Substitutions in an antibody Fv designed against LuxU

The target was the phosphorelay protein LuxU from Vibrio vulnificus: MELLNQKKIASLTEEIGADNVPVLLEIFLSELESYLKVLCDATYSDKLVYLKDISHALKSSAASFGADALCHFAVEIDTRAKEGDALDETQDVVAMIDRLHQTQQAYLSWQANGF

The starting Fv, numbered sequentially along each chain: VH: QVQLVQSGAEVKKPGASVKVSCKAFGYSLTFSVIHWVRQAPGQGLEWVGWIIFKYAYPKYAQKFQGRVTMTRDTSISTAYMELSRLRSDDTAVYYCARELEGYYEYALEVWGQGTMVTVSS VL: DIQMTQSPSSVSASVGDRVTIACRASQDIKNYFNWYQQRPGKAPQLLIYAASNLASGVPSRFSGSGSGTDFTLTINSLQPEDFATYYCQQYDNYLATFGGGTKLEIK

The predicted pose of the binder on its target:
């Protein structure tokens, strides 16, 4: 699974116009930053509830931006939550932090290189 | 030229603590994951943990949970590992290493030169 | 816990030989697997990541293969600078586990 799918980004760019991509990218990056700040905060309680909530939201936002690896993981967590499977703070929260951070790096690099 | 430069060798008594530093030259650590790996004399590699530099978020190997603390200072591009309640079997070379950027987690591309920590009475 | 078993523990070979080093995981780890080279007195260096991808600057005589539980590192046409210890590493459980190492000695 790709962190950044160029074909899906090209499709998004054609659909919304190149002038609108920077605005939507900033919104997407802001979403990733917000989730990372909460999950990485040692004082935040109920990280598993938060993980479930953001995984549901990420399915659509990550898909729209071609963040396939993040989208796939968000779908996996959302499915496990729906099926009543236990989520684990020492594995599942860490995995989401890693995936969010890797995706953030990829899209920040893409933004810095002028698209 | 990308470099990680570690602090010098340490000699400690049992029960003491040691703090090893790892400073980056030639690049920013802001979006880096820094790992710590140790190697006892004549032995293999043992993973200690990692820290996500930007968020100061660490993950420790279970063996070290409760004795290790990983921190960083963004203003000087430096990561730290502190190991407390030292014992003789903590004698090792301690390496810092930076993850390869992209989607290949735990691939340690850039390594520091190592810091020898000797624990003896 | 996931255990990594490297074999052989040491091997002697001549320049120009083909050498194969194996690593076996105690459970399926997919391709979450890396190889490192450590020359005497030096820090380890990344050789292969995600089972089969050569790290930057690694000569094409090195190759990695395998997935699941069985992984191999192959050196075609062994060179004198390949004298080193080779370590495998798994990370499927969000923890790193290294194998015990394989020491390659050049005859």
């Amino acid at each position: 699974m790709e962190l950044l799918n160029q074909k899906k980004i090209a499709s998004l760019t054609e659909e919304i116009g190149a002038d609108n991509v920077p605005v939507l990218l900033e919104i997407f990056l802001s979403e990733l930053e917000s989730y990372l700040k909460v999950l990485c905060d040692a004082t935040y309680s109920d990280k598993l509830v938060y993980l479930k909530d953001i995984s549901h939201a990420l399915k659509s936002s990550a898909a729209s931006f071609g963040a396939d690896a993040l989208c796939h993981f968000a779908v996996e967590i959302d499915t496990r939550a729906k099926e009543g499977d236990a989520l684990d703070e020492t594995q599942d929260v860490v995995a989401m932090i890693d995936r969010l951070h890797q995706t953030q790096q990829a899209y920040l690099s893409w933004q810095a290189n002028g698209f | 030229q990308v470099q990680l430069v570690q602090s010098g060798a340490e000699v400690k008594k049992p029960g003491a603590s040691v703090k090893v530093s790892c400073k980056a030259f030639g690049y920013s650590l802001t979006f880096s994951v820094i790992h710590w790996v140790r190697q006892a004399p004549g032995q293999g590699l043992e993973w200690v943990g990692w820290i996500i530099f930007k968020y100061a978020y660490p993950k420790y190997a279970q063996k070290f949970q409760g004795r290790v603390t990983m921190t960083r200072d963004t203003s000087i591009s430096t990561a730290y590992m502190e190991l407390s309640r030292l014992r003789s079997d903590d004698t090792a070379v301690y390496y810092c290493a930076r993850e390869l950027e992209g989607y290949y987690e735990y691939a340690l591309e850039v390594w520091g030169q190592g810091t020898m920590v000797t624990v003896s009475s | 816990d996931i255990q990594m078993t490297q074999s052989p523990s040491s091997v002697s070979a001549s320049v120009g030989d083909r050498v194969t080093i194996a690593c076996r995981a105690s459970q399926d780890i997919k391709n979450y697997f890396n190889w490192y080279q450590q020359r005497p007195g030096k820090a380890p260096q990344l050789l292969i990541y995600a089972a089969s991808n050569l790290a930057s600057g690694v000569p094409s005589r090195f190759s990695g293969s395998g997935s699941g539980t069985d992984f191999t590192l192959t050196i075609n046409s062994l060179q004198p600078e390949d004298f080193a210890t080779y370590y495998c590493q798994q990370y499927d459980n969000y923890l790193a586990t290294f194998g015990g190492g394989t020491k390659l000695e050049i005859k």

All structures and binding outcomes described here were predicted by computation, and none was measured in an assay.

1. When heavy-chain V33T, A56S, Y57L and G102N were introduced, the predicted verdict for binding was severe impairment. Heavy-chain Y57 had rested against target C40 and I97, while the other replaced residues made little or no contact. The variant could not be placed reliably on the target. Losing the aromatic ring was a plausible cause, but its effect could not be separated from the rest.

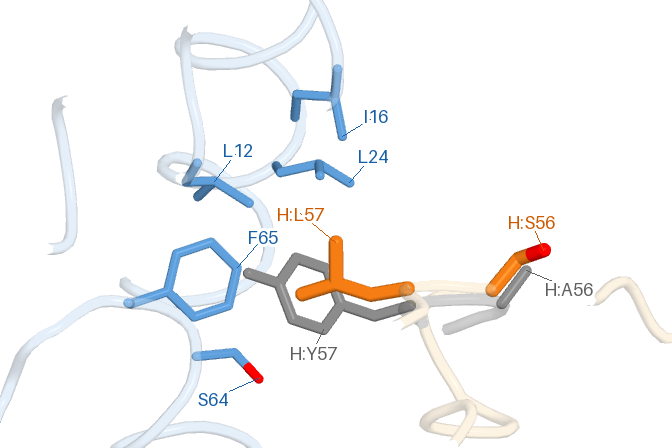
Heavy-chain Y57L and A56S near target L12, I16, L24, S64 and F65, with the old binder laid onto the new pose (old side chains gray, new ones orange, target residues blue). Throughout, dashed lines are the polar contacts of just the one model drawn; the discussion ignores those that don't recur across predictions.

2. The computed consequence of heavy-chain F31H was weaker binding than in the starting design. F31 had lain against target Q105 and L108, with a backbone hydrogen bond to Q105, whereas histidine only grazed target H101 and Q105. Heavy-chain Y55 also lost its hydrogen bond to target Q104, and new packing elsewhere did not compensate. The smaller, more polar ring probably covered the target leucine less well.

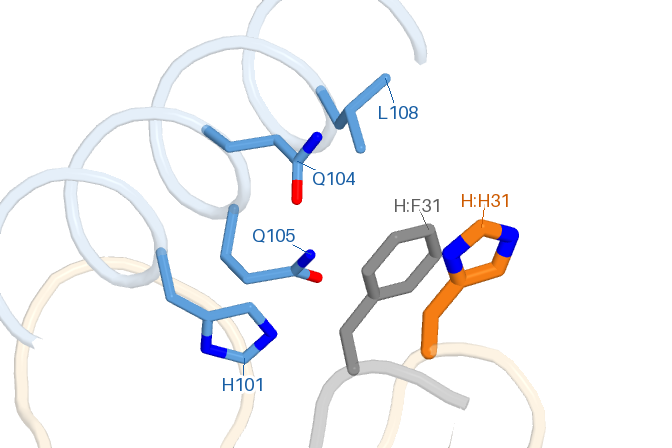
Heavy-chain F31H with target H101, Q104, Q105 and L108.

3. Predicted binding with heavy-chain A56S, L100M, G102Y and E105Y roughly held. Replacing E105 removed a negative charge near target D98, and the tyrosine hydrogen-bonded to target R99 and, through backbone, Q102. Heavy-chain Y103 gained hydrogen bonds to the target backbone at Q105 and A106, while the new S56, M100 and Y102 made no lasting contact. The contacts did not explain the lack of benefit, and the starting design remained the running best.

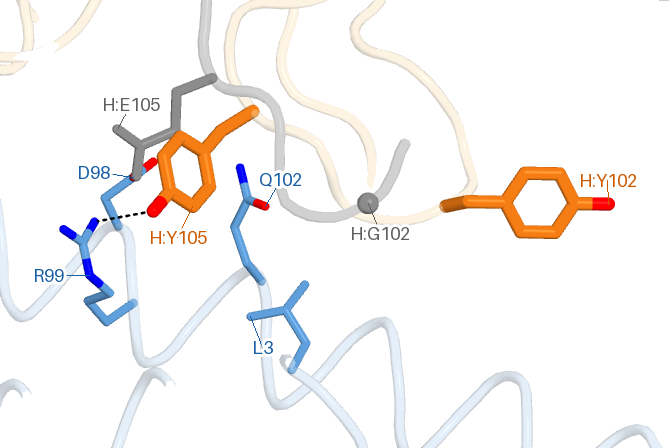
Heavy-chain E105Y and G102Y with target L3, D98, R99 and Q102.

4. With heavy-chain I52L, A56S and G102N and light-chain L95T, modelled affinity seemed about the same as that of the running best. Heavy-chain L52 met target H101 as isoleucine had, and N102 reached target S109 with a hydrogen bond. The new serine and threonine stayed unengaged. Heavy-chain F31 switched its backbone hydrogen bond from target Q105 to H101, and heavy-chain Y55 lost its bond to target Q104. Gains and losses may have cancelled, and nothing was kept.

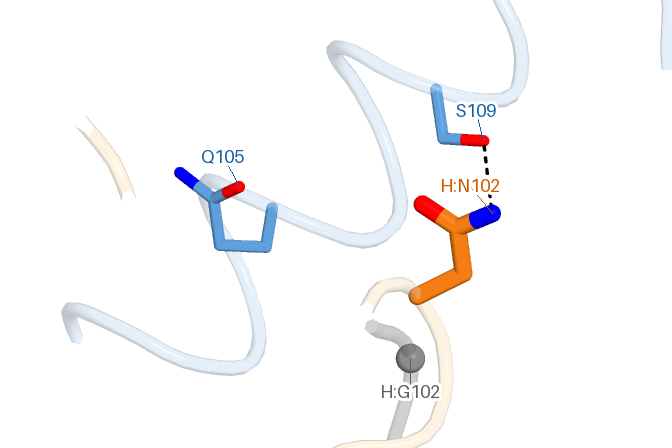
Heavy-chain G102N with target Q105 and S109, the old binder superposed on the new pose.

5. Given heavy-chain F31Y, Y57F, E99M and G102Y, predicted binding to the target rose slightly. On the heavy chain, Y31 lay against target Q104 and L108, F57 added target V94 to C40 and I97, and M99 just reached target Q102. Where glycine had offered little, Y102 now covered target Q105 and S109 and made a backbone hydrogen bond to Q105. Heavy-chain Y104 settled against target L3, R99 and Q102, and heavy-chain E105 no longer sat near the like charge of target D98. This suggested a rearranged CDR-H3, though no single substitution could take the credit. All four were carried forward.

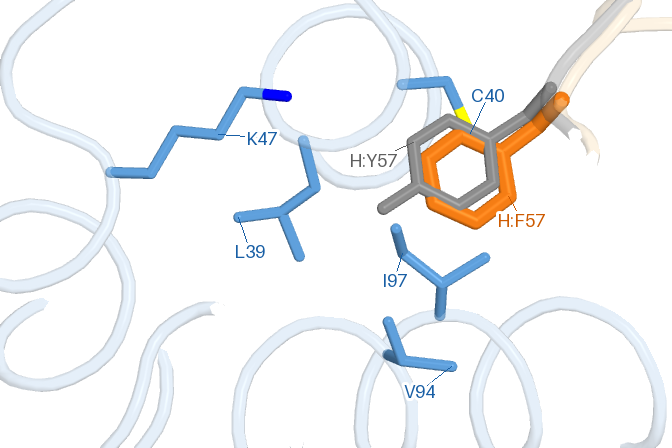
Heavy-chain Y57F with target L39, C40, K47, V94 and I97.

6. Once heavy-chain Y31W, K54N and E101H were introduced, the computed verdict was a large loss of binding. In the running best, heavy-chain K54 formed a salt bridge with target E33, heavy-chain E101 touched target Q105, and heavy-chain Y31 fitted against target Q104 and L108. The variant had no dependable pose. Removing the charge pair or crowding the site with tryptophan could each have contributed.

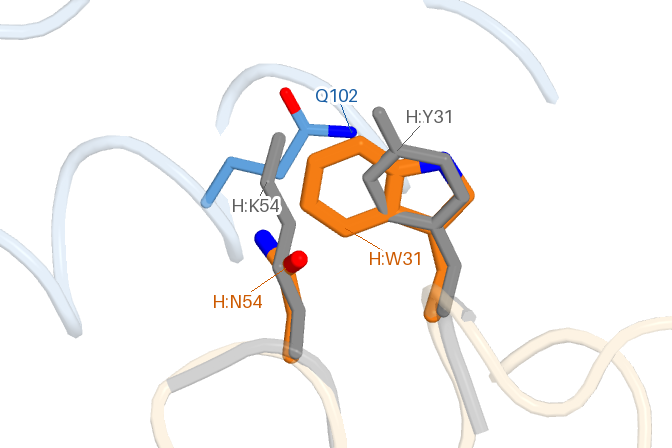
Heavy-chain Y31W and K54N with target Q102, the old binder laid onto the new pose.

7. The predicted consequence of heavy-chain Y31S, F57L and M99Q was greatly weakened binding. These substitutions removed both the ring beside target L108 and the ring over target C40, V94 and I97, whereas the methionine had hardly touched the target. The binding geometry became too uncertain to read new contacts, but serine and leucine presumably could not replace so much flat packing surface.

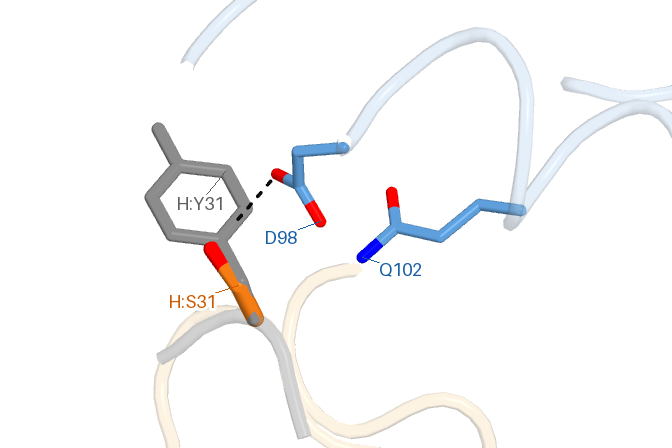
Heavy-chain Y31S with target D98 and Q102, the old binder superposed on the new pose.

8. Modelled binding with heavy-chain F57Y improved, and this design became the running best. The restored tyrosine kept target C40 and I97 but gave up V94, while heavy-chain Y104 gained packing against target D98. No hydrogen bond to the target appeared for the added hydroxyl, so the contacts did not clearly explain the gain. The reversal did suggest that design 5 owed its advance to its other substitutions.

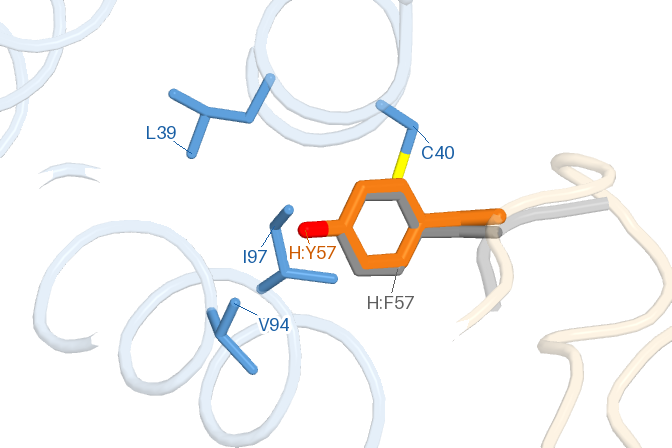
Heavy-chain F57Y with target L39, C40, V94 and I97.

9. The heavy-chain Y102D variant's predicted affinity appeared lower than that of the running best. Tyrosine had spanned target Q105 and S109, a helical turn apart, but aspartate only brushed S109. Packing was also lost between heavy-chain Y31 and target Q104, and between heavy-chain Y104 and target D98. A short carboxylate, costly to strip of water, probably suited this uncharged stretch poorly.

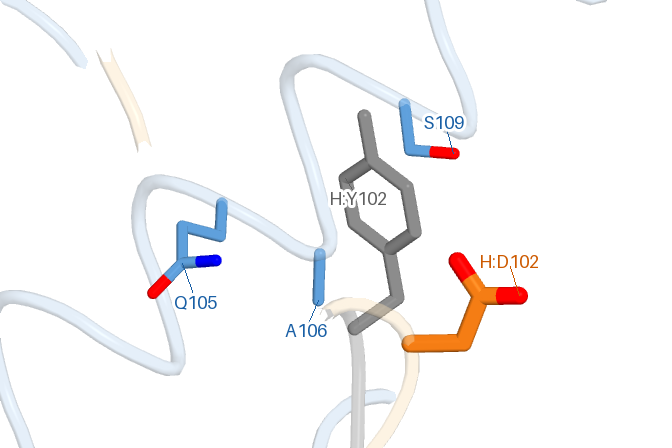
Heavy-chain Y102D with target Q105, A106 and S109.

10. Given heavy-chain I52L, Y57F and Y102N, computed binding dropped. L52 still met target H101 and F57 still met target C40 and I97, but N102 made only glancing contact with target S109. Heavy-chain Y31 lost its backbone hydrogen bond to target Q105, and heavy-chain W50 and Y55 lost some packing, although heavy-chain Y104 gained contacts with target Q105 and A106. By analogy with design 9, the missing ring at heavy-chain 102 was the likeliest cause.

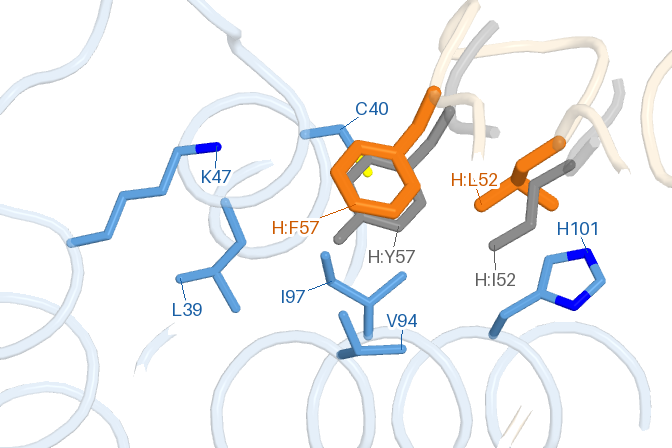
Heavy-chain Y57F and I52L with target C40, V94, I97 and H101.

11. When heavy-chain E109D was introduced, the predicted verdict for binding was essentially no change. Neither acid contacted the target steadily, so shortening the side chain while keeping its charge presumably mattered little. Heavy-chain Y104 traded packing against target D98 for a hydrogen bond to target R99, which light-chain Y94 now also touched. The substitution was not kept.

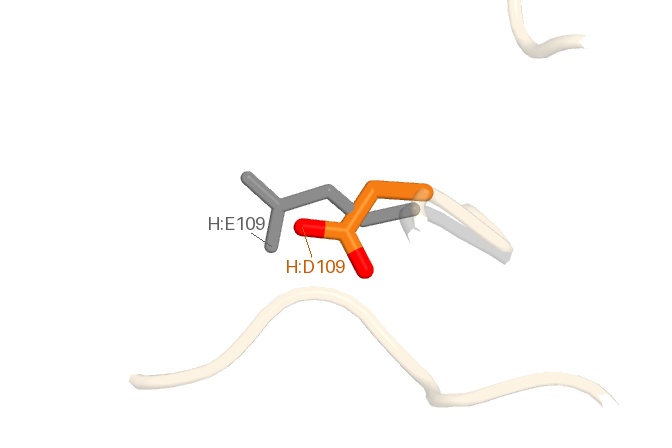
Heavy-chain E109D, with no target residue close enough to be drawn.

12. The modelled consequence of heavy-chain I52L, Y57F and P58I with light-chain A55H was much weaker binding. No trustworthy pose emerged, although the first two substitutions had allowed one in design 10. Neither heavy-chain P58 nor light-chain A55 had been in steady contact with the target, which pointed to an indirect effect. Proline restricts the backbone and may have held CDR-H2 in shape, but its replacement was not tested alone.

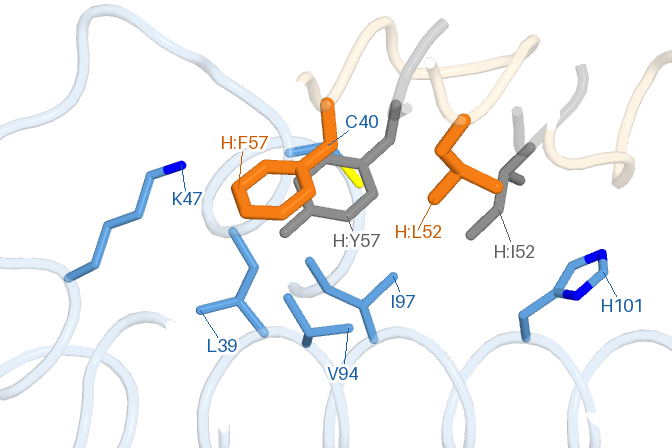
Heavy-chain Y57F and I52L beside target L39, C40, K47, V94, I97 and H101.

13. Predicted binding with heavy-chain Y102L worsened. Leucine scarcely reached target S109 and lost the tyrosine's packing against target Q105, and a new hydrogen bond from heavy-chain Y104 to target D98 did not make up for it. Since a hydrophobic side chain fell short as aspartate had, the reach and shape of the ring probably mattered more than polarity alone.

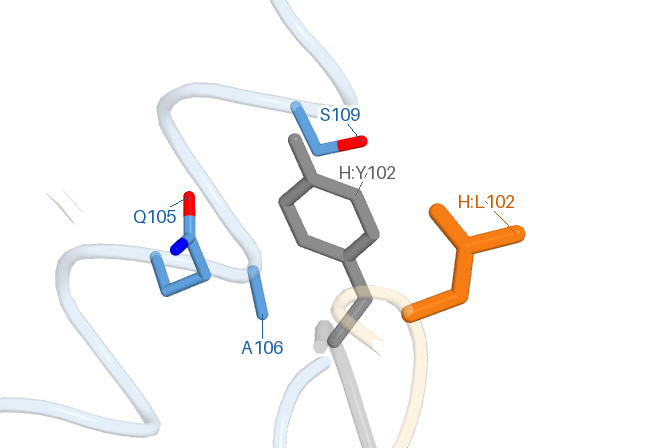
Heavy-chain Y102L with target Q105, A106 and S109.

14. With heavy-chain V33T, I52L and Y57F, computed affinity seemed slightly higher than that of the running best, and all three were carried forward. Valine had grazed target H101, and the similarly sized but polar threonine also brushed target Q105. Heavy-chain L52 stayed against target H101, heavy-chain F57 added target V94, and heavy-chain Y104 exchanged packing for a hydrogen bond at target D98. Unlike design 10, this design had heavy-chain T33 and Y102, so one or both evidently made the difference.

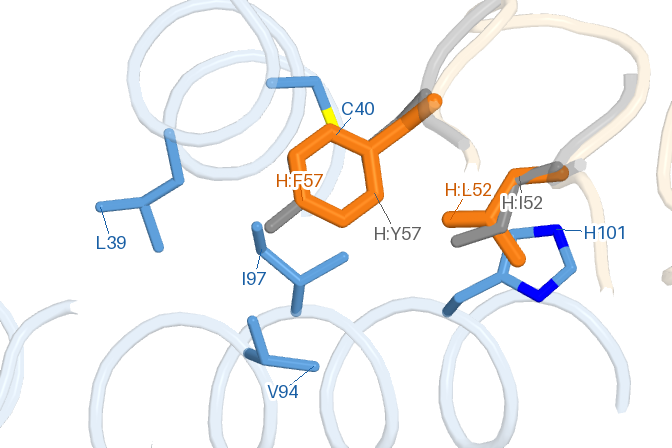
Heavy-chain Y57F and I52L with target L39, C40, V94, I97 and H101.

15. Given heavy-chain F53I and M99Q and light-chain A55H, predicted binding fell. Glutamine touched target Q102 as lightly as methionine had, and the other two positions made no steady contact before or after. Heavy-chain F57 lost target V94, while heavy-chain Y31 and Y104 gained packing against target Q105 and D98, respectively. These small shifts did not readily account for the decline.

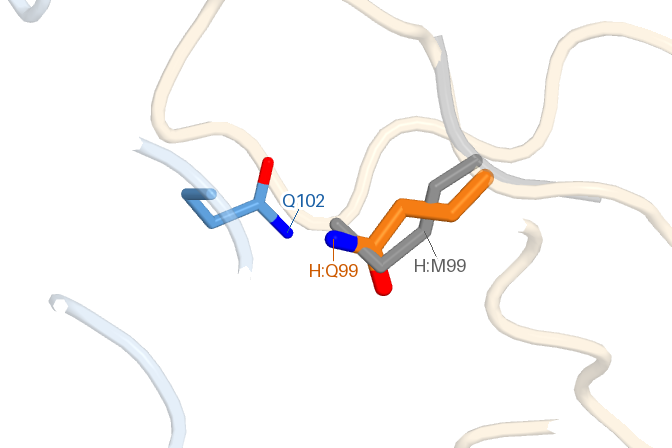
Heavy-chain M99Q with target Q102.

The best design overall was design 14: VH: QVQLVQSGAEVKKPGASVKVSCKAFGYSLTYSTIHWVRQAPGQGLEWVGWILFKYAFPKYAQKFQGRVTMTRDTSISTAYMELSRLRSDDTAVYYCARMLEYYYEYALEVWGQGTMVTVSS VL: DIQMTQSPSSVSASVGDRVTIACRASQDIKNYFNWYQQRPGKAPQLLIYAASNLASGVPSRFSGSGSGTDFTLTINSLQPEDFATYYCQQYDNYLATFGGGTKLEIK

It carried heavy-chain F31Y, V33T, I52L, Y57F, E99M and G102Y, with the light chain unchanged. It was predicted to bind far better than the start, with moderate confidence in the modelled interface.

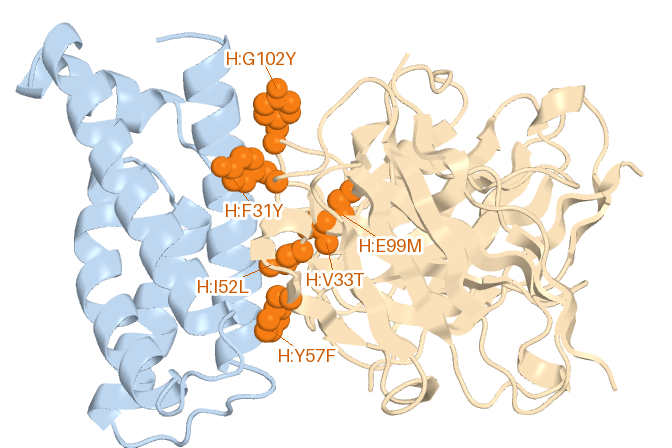
The whole final complex, with the target pale blue, the binder pale orange and the side chains that differ from the start as orange spheres.

Against LuxU, the predictions favored aromatic side chains laid along the target helices. On the heavy chain, that meant tyrosine or phenylalanine at 31 against target L108, tyrosine at 102 against target S109, and a ring at 57 over target C40 and I97. Tyrosine beat phenylalanine at 57 in the only direct comparison, although the best design carried phenylalanine. Either isoleucine or leucine at heavy-chain 52 covered target H101.

The favored designs also kept partners for the target's charged residues. Heavy-chain K54 and Y55 engaged target E33, with Y55 also lying against target L36, C40 and H101. In the final model, heavy-chain Y104 and Y106 hydrogen-bonded to target D98, and light-chain Y94 to target R99. The predictions disfavored histidine at heavy-chain 31 and replacing heavy-chain Y102 with aspartate or leucine. Less certainly, because these came only in combinations, they argued against serine or tryptophan at heavy-chain 31, leucine at 57, and giving up heavy-chain K54 or P58.